Researcher: The starting design is a nanobody against a DUF424 family protein from a Desulfurococcaceae archaeon.

Nanobody: QVQLVESGGGLVQPGRSLRLSCAASGYAFGGMERAWYRQAPGKQRELVASIQFIDVTNYADSVKGRFTISRDNGKNTVYLQMNSLKPEDTAVYYCNVFFGTYWGQGTQVTVSS

Target: MTSGRKIYVKIYNVEGEVLVAACDVELIGATLIDSTRRVKFYVDPLFFKGELRNPEELVEVLKKASGANLVGKNTVEIALSAGFIHEEAILLVDNVPIAFFTRA

Backbone model:
């Protein structure tokens, strides 16, 4: 259960489109390296360190999103359980679940 | 204010290569999807290639195997390597950020004999 966990949520209002950047708190500033995918991903605080939100608040924010970047087991599980992403679309980078969606 | 500046366009013969660059300022765009679109005369602007914040790429069918999108977040820049150019690739190429929200001025690519 992810109840009681906090997620960083940052909202970008980009000319009427809403991008949500959300990540597990402990991942801020981490560099994730996955040689299989040839990915080196910095969880940049400038992009991801927003306001702390609980799982229910994250779901409400995602309902309004035009797109989202989701980083971390807790963040991705919340979005998966709420139906925003498909299990097959979840990527593992350095054993960290990552997902994204857009509603174009 | 966000600025996107495309460069690298030009006139080339079929079969040749060009590399487009799109330098961005105003935000750190490493956390956002970056994309190249193109618009040929009399046609609608179409997606050419996109790259996600974790470097997952997507390509229009017409350019797969010939074009490669990449980026350098340290320079806040996205690139489009265009190989084996064809006359039908003639267009103004635009970069953007986050699915069409921020656009550059465009760079002309003309492929003709």
């Amino acid at each position: 259960m992810t109840s009681g966990r906090k997620i960083y949520v940052k909202i970008y209002n980009v000319e009427g489109e809403v991008l949500v950047a959300a990540c597990d708190v402990e991942l801020i500033g981490a560099t994730l390296i996955d040689s299989t995918r040839r990915v080196k991903f910095y969880v940049d605080p400038l992009f991801f360190k927003g306001e702390l939100r609980n799982p229910e608040e994250l779901v409400e924010v995602l309902k309004k999103a035009s797109g989202a970047n989701l980083v971390g087991k807790n963040t991705v599980e919340i979005a998966l359980s709420a139906g925003f992403i498909h299990e097959e679309a979840i990527l593992l980078v350095d054993n960290v679940p990552i997902a994204f969606f857009t509603r174009a | 204010q966000v600025q996107l500046v495309e460069s690298g366009g030009g006139l080339v013969q079929p079969g040749r290569s060009l590399r487009l660059s799109c330098a961005a300022s105003g935000y750190a765009f490493g956390g956002m999807e970056r994309a190249w679109y193109r618009q040929a005369p009399g046609k609608q602007r179409e997606l050419v290639a996109s790259i996600q914040f974790i470097d997952v790429t997507n390509y229009a069918d017409s350019v797969k195997g010939r074009f490669t999108i990449s980026r350098d977040n340290g320079k806040n820049t996205v690139y489009l390597q265009m190989n084996s150019l064809k006359p039908e690739d003639t267009a103004v190429y635009y970069c953007n950020v986050f699915f069409g929200t921020y656009w550059g001025q465009g760079t002309q690519v003309t492929v003709s004999s």

How does it sit?

Modeller: In CDR1, the Gly31 backbone hydrogen-bonds to target Asn69, and Met32 rests on target Tyr12, Leu19 and Phe47. CDR2's Phe53 and Ile54 cover target Phe41 and Ile98, while CDR3's Phe98 lies near target Glu17 and Leu19. Numbering is sequential along each chain. All structures and effects on binding here are computed predictions, not measurements.

Researcher: What about phenylalanine 53 to tryptophan and isoleucine 54 to leucine, in CDR2?

Modeller: That design ranks far lower than the start, which remains the parent, our best so far. Both original residues lay on the hydrophobic patch at target Phe41 and Ile98. The new shapes may fit poorly, but no reliable pose shows how.

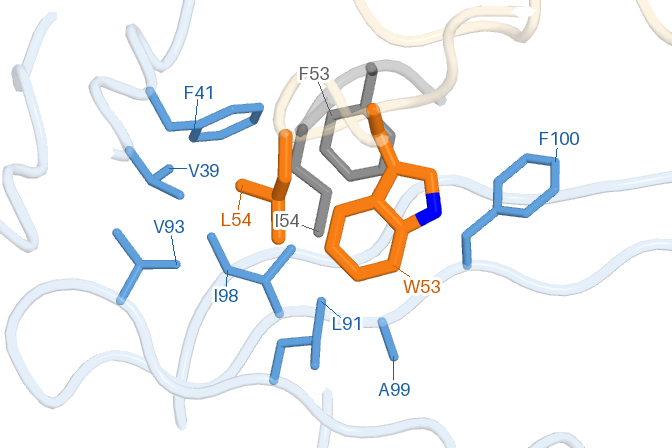
Phenylalanine 53 to tryptophan and isoleucine 54 to leucine, old side chains gray and new orange, with target Phe41 and Ile98 in blue. These views use one predicted model apiece and draw its polar contacts as dashes; the text counts only contacts that most of the models share.

Researcher: In CDR1, alanine 28 to proline and glycine 31 to phenylalanine?

Modeller: It ranks higher and becomes the parent. Pro28 meets target Tyr12 and Val14, where alanine had no lasting contact. Phe31 trades glycine's backbone hydrogen bond for packing against target Tyr12, Leu19, Val20, Ala21 and Phe47. The pose shifts, and binder Gly30 now bonds to target Asn69. Burying more hydrophobic surface probably helps, though the mutations share the credit.

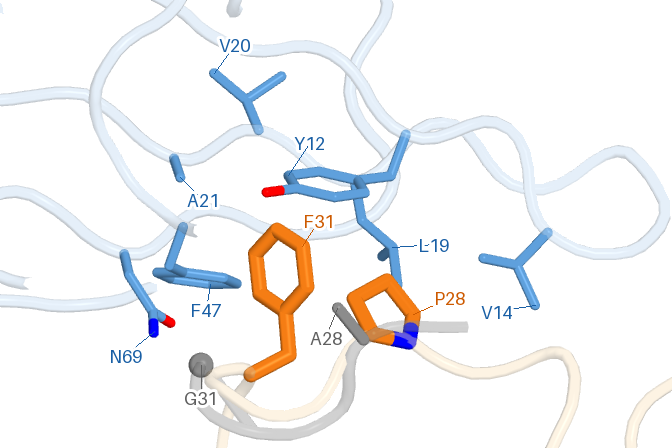
Alanine 28 to proline and glycine 31 to phenylalanine by target Tyr12 and Phe47, with the old binder overlaid on the new pose.

Researcher: Tyrosine 27 to threonine and phenylalanine 31 to tyrosine, in the same loop?

Modeller: This is inferior by the score. Thr27 gives up target Leu19 and only grazes Val14. In a shifted pose, Tyr31 leaves the pocket around target Val20 and Ala21 and hydrogen-bonds to Asp44, perhaps because its hydroxyl needs a polar partner.

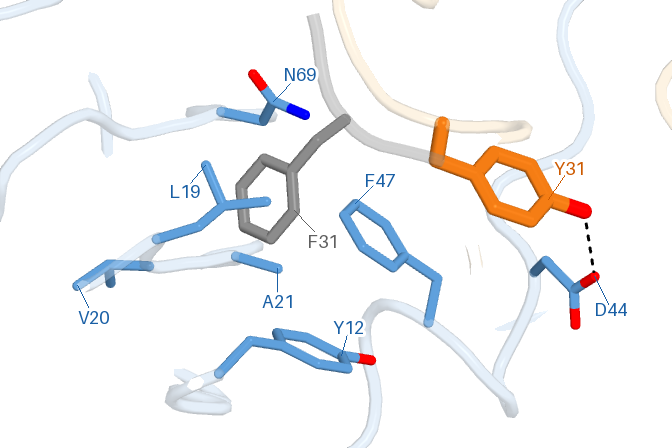
Phenylalanine 31 to tyrosine near target Ala21, Asp44 and Phe47.

Researcher: And glycine 30 to methionine with methionine 32 to phenylalanine, also in CDR1?

Modeller: The design is predicted to bind more tightly, so both mutations carry forward. Met30 keeps the backbone bond to target Asn69 and adds packing on Phe41, Phe47 and Phe48. Phe32 retains target Gly67, Ala68 and Thr102, adding Leu19, Phe100 and its own backbone bond to Asn69. Together they seem to cover the nonpolar surface more fully.

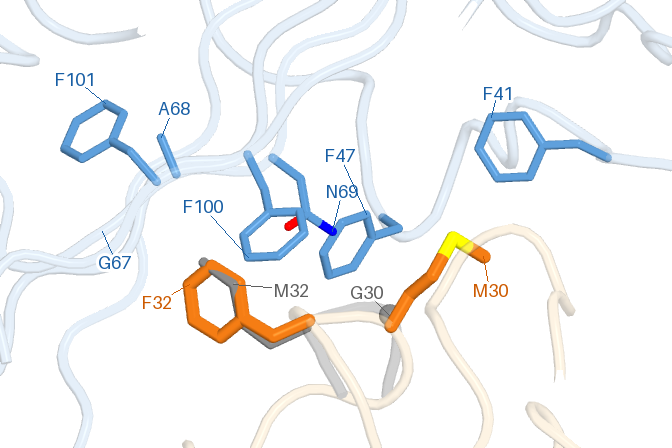
Glycine 30 to methionine and methionine 32 to phenylalanine by target Phe41, Asn69 and Phe100.

Researcher: Phenylalanine 32 to leucine, plus tyrosine 102 to arginine in CDR3?

Modeller: It ranks much lower. Leu32 keeps only target Phe100 and Thr102, losing the Asn69 bond, and binder Phe31 slips partly from its pocket. Arg102 exchanges packing on target Val14 and Glu15 for a salt bridge to Glu15, apparently without compensating.

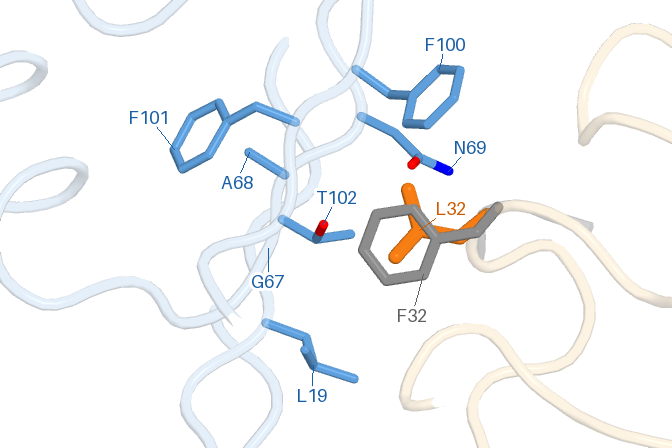
Phenylalanine 32 to leucine beside target Asn69, Phe100 and Thr102.

Researcher: Methionine 30 to isoleucine with phenylalanine 53 to tyrosine?

Modeller: They are predicted to destabilize the complex greatly. Ile30 holds target Phe41 but loses Phe47, Phe48 and the Asn69 bond. As the pose shifts, Tyr53 leaves target Phe41 and Ile98 for Leu91. Either isoleucine's branching or tyrosine's hydroxyl could be responsible.

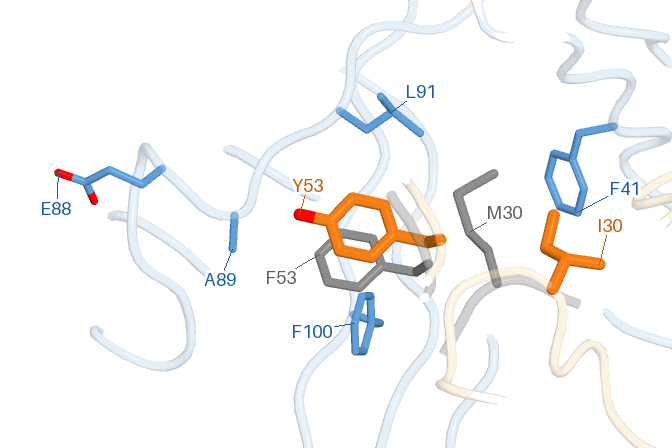
Methionine 30 to isoleucine and phenylalanine 53 to tyrosine by target Phe41 and Leu91, with the old binder overlaid on the new pose.

Researcher: Phenylalanine 31 to serine and, in CDR3, phenylalanine 99 to valine?

Modeller: Predicted binding is far weaker. Ser31 merely brushes target Asn69, vacating the pocket, and Val99 keeps target Thr102 but loses Phe100. Both side chains look too small to replace the rings.

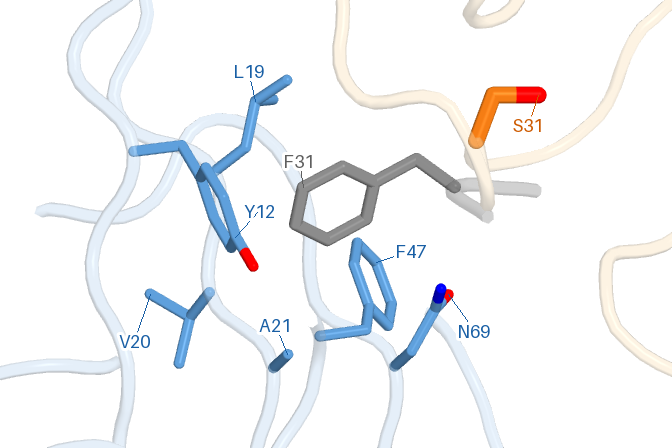
Phenylalanine 31 to serine among target Tyr12, Leu19 and Asn69.

Researcher: How about glycine 26 to isoleucine, in CDR1, with phenylalanine 53 to methionine?

Modeller: That ranks far below the parent and cannot be placed with confidence. Gly26 hardly reached target Val14, whereas Phe53 lay against target Phe41, Asn69, Ile98 and Phe100. Losing the ring may matter, as may losing glycine's backbone freedom.

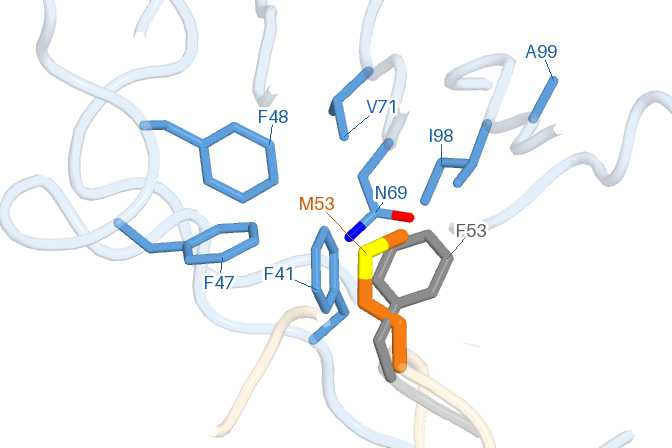
Phenylalanine 53 to methionine near target Phe41, Asn69 and Ile98.

Researcher: Tyrosine 27 to tryptophan and phenylalanine 31 to tryptophan?

Modeller: By the score, the design is far inferior. Trp27 firms up a faint contact with target Val14, but Trp31 sits on target Asp44 and Phe47, away from Val20 and Ala21. Its double ring is probably too bulky for the pocket.

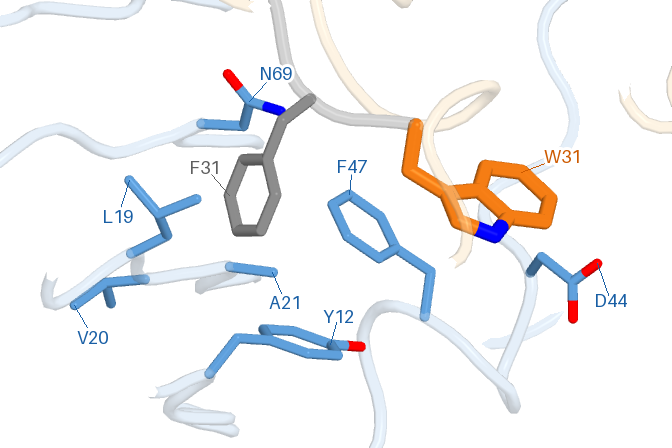
Phenylalanine 31 to tryptophan beside target Ala21, Asp44 and Phe47.

Researcher: What of CDR1's phenylalanine 29 to leucine, with tyrosine 102 to arginine?

Modeller: It is predicted to bind much more weakly. Phe29 covered target Asp44, Leu46 and Phe47, at the start of a helix, and leucine finds no consistent partner. Arg102 again pairs with target Glu15, which seemingly cannot offset the lost aromatic packing.

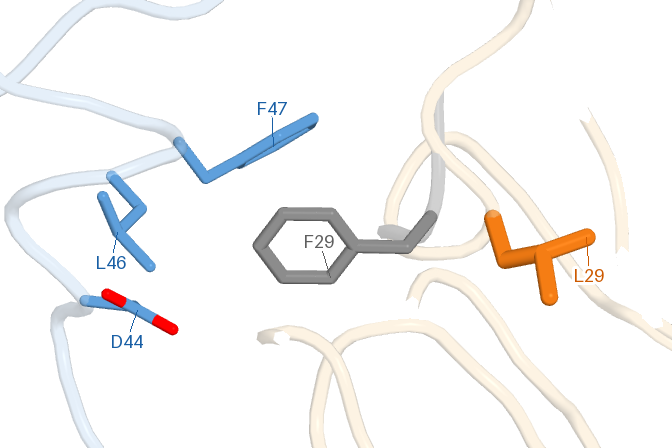
Phenylalanine 29 to leucine by target Asp44, Leu46 and Phe47.

Researcher: Aspartate 55 to valine in CDR2, and tyrosine 102 to glutamate?

Modeller: This ranks far lower, with its placement uncertain. Asp55 touched target Val39, and Tyr102 touched target Val14 and Glu15. The new glutamate might repel Glu15, but no contacts confirm that.

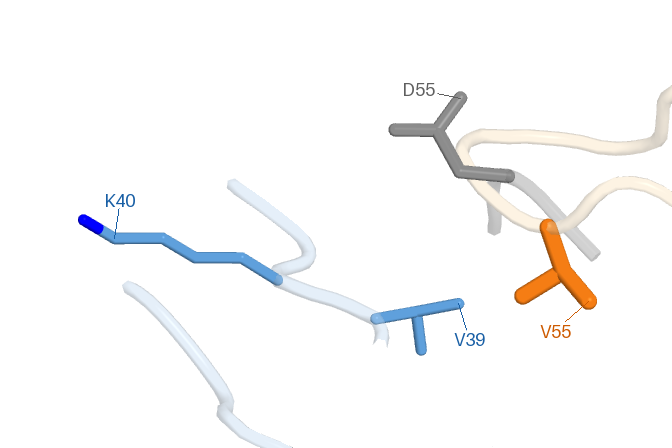
Aspartate 55 to valine near target Val39 and Lys40, with the variant overlaid on the parent's pose.

Researcher: Isoleucine 54 to glutamine and CDR3's phenylalanine 98 to leucine?

Modeller: The prediction is a much less stable complex, with no dependable pose. Ile54 lay on target Phe41 and Ile98, and Phe98 on target Glu17 and Leu19. A polar amide may suit the former patch poorly, and leucine may cover less of the latter.

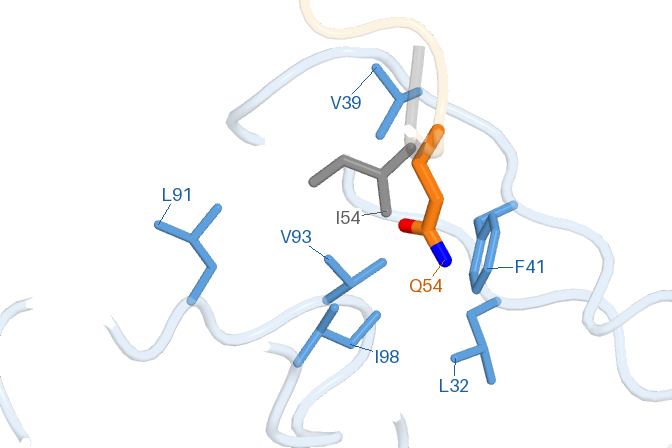
Isoleucine 54 to glutamine near target Phe41 and Ile98, with the variant overlaid on the parent's pose.

Researcher: Tyrosine 27 to phenylalanine with phenylalanine 31 to leucine?

Modeller: The pair ranks much lower. Phe27 settles more closely on target Val14 and Leu19. Leu31 keeps target Tyr12 and Phe47 and gains Phe48, but loses Leu19, Val20 and Ala21, suggesting that the pocket needs shape as well as hydrophobicity.

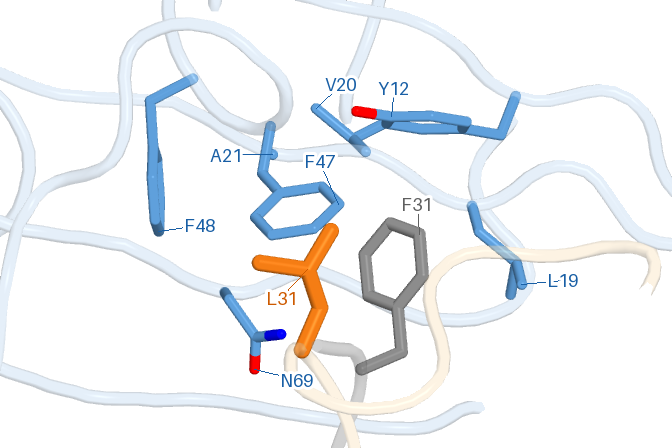
Phenylalanine 31 to leucine among target Tyr12, Leu19 and Phe47.

Researcher: Phenylalanine 29 to glutamine and phenylalanine 31 to tyrosine?

Modeller: That is far inferior by the score. Gln29 lets go of the target helix, and Tyr31 again turns from the pocket to target Asp44. Binder Met30 also loses its bond to target Asn69, so the added polarity may unsettle the loop.

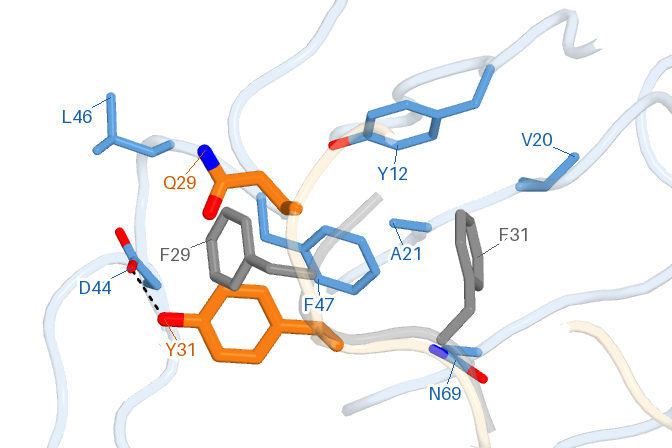
Phenylalanine 29 to glutamine and phenylalanine 31 to tyrosine by target Asp44, Leu46 and Phe47.

Researcher: Phenylalanine 31 to leucine alongside phenylalanine 32 to isoleucine?

Modeller: Binding is predicted to be much weaker. Leu31 retains only target Leu19 and Phe47. Ile32 preserves the backbone bond to target Asn69 but loses Leu19 and Thr102. These smaller aliphatic groups appear to underfill the site.

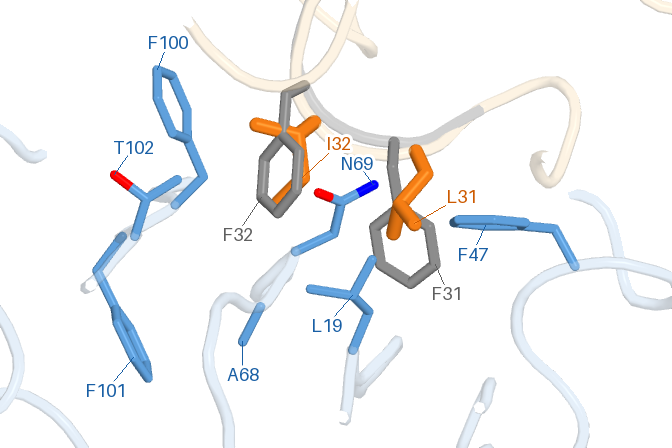
Phenylalanine 31 to leucine and phenylalanine 32 to isoleucine by target Leu19, Phe47 and Asn69.

Researcher: Phenylalanine 53 to tyrosine and isoleucine 54 to methionine?

Modeller: The design ranks far lower, and no trustworthy pose replaces the old packing on target Phe41 and Ile98. That patch may disfavor a hydroxyl or a more flexible chain, but the contacts cannot say.

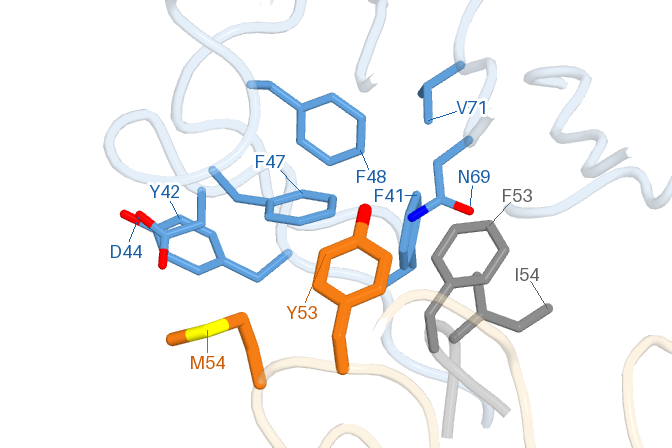
Phenylalanine 53 to tyrosine and isoleucine 54 to methionine near target Phe41, Phe48 and Asn69.

Researcher: Glutamine 52 to methionine in CDR2, and threonine 101 to arginine in CDR3?

Modeller: This is superior by the score and becomes the parent. Gln52 only skimmed target Phe100, whereas Met52 packs against it and target Leu91. Thr101 had no regular partner, but Arg101 forms a salt bridge with target Glu17 and a hydrogen bond to the target's Arg103 backbone. Either the nonpolar match or the charge pairing could explain the gain.

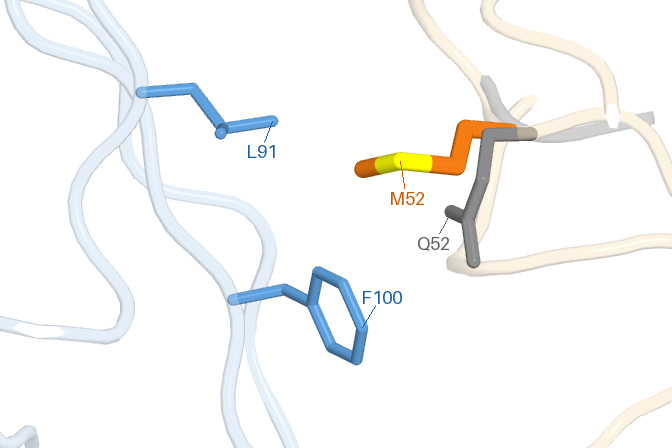
Glutamine 52 to methionine beside target Leu91 and Phe100.

Researcher: Proline 28 to threonine and phenylalanine 31 to glycine?

Modeller: It ranks lower, so the parent stays. Thr28 loses target Tyr12 and Val14, Gly31 offers only a backbone bond to target Asn69, and binder Phe29 comes off the helix. Reduced CDR1 packing is the likely cause.

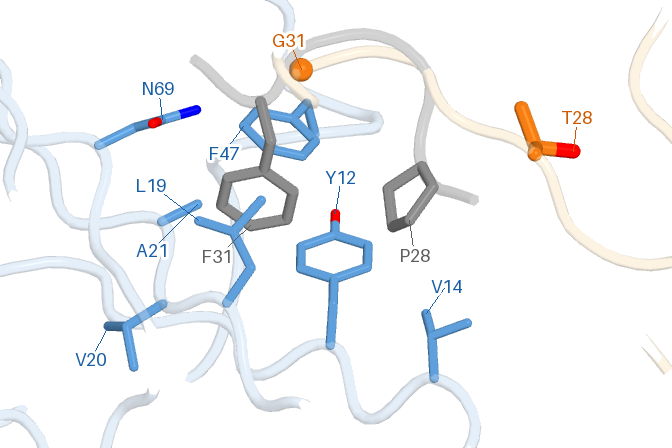
Proline 28 to threonine and phenylalanine 31 to glycine by target Tyr12, Val14 and Asn69.

Researcher: Which design is best overall?

Modeller: The one carrying Pro28, Met30, Phe31, Phe32, Met52 and Arg101. It ranks far higher than the start, with a confidently predicted interface.

Its sequence: QVQLVESGGGLVQPGRSLRLSCAASGYPFMFFERAWYRQAPGKQRELVASIMFIDVTNYADSVKGRFTISRDNGKNTVYLQMNSLKPEDTAVYYCNVFFGRYWGQGTQVTVSS

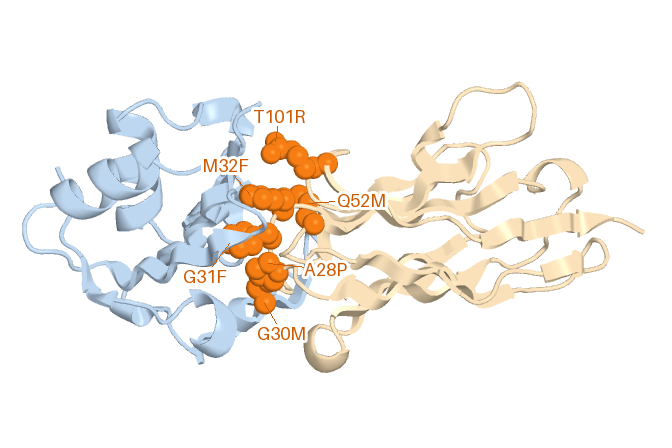
The final complex, target pale blue and binder pale orange, with side chains that differ from the start as orange spheres.

Researcher: So what does this target want from a binder?

Modeller: The predictions favor a closely fitted hydrophobic surface, led by CDR1. Phe31 fills the pocket at target Tyr12, Leu19, Val20, Ala21 and Phe47. Met30 and Phe32 add large nonpolar side chains while their backbones bond to target Asn69. Compact Pro28 meets target Val14, and aromatic Phe29 covers the helix.

In CDR2, they favor nonpolar Met52, Phe53 and Ile54 over target Phe41, Leu91, Ile98 and Phe100. In CDR3, they favor rings at 98, 99 and 102, with a positive charge at 101 facing target Glu17.

The mutations came in pairs, so individual preferences remain inferences. Still, the predictions argue against shrinking the rings at binder positions 29, 31 and 32, enlarging or hydroxylating those at 31 and 53, replacing Ile54, or putting either charge at 102. A new salt bridge accompanies a higher rank only where the aromatic packing is preserved.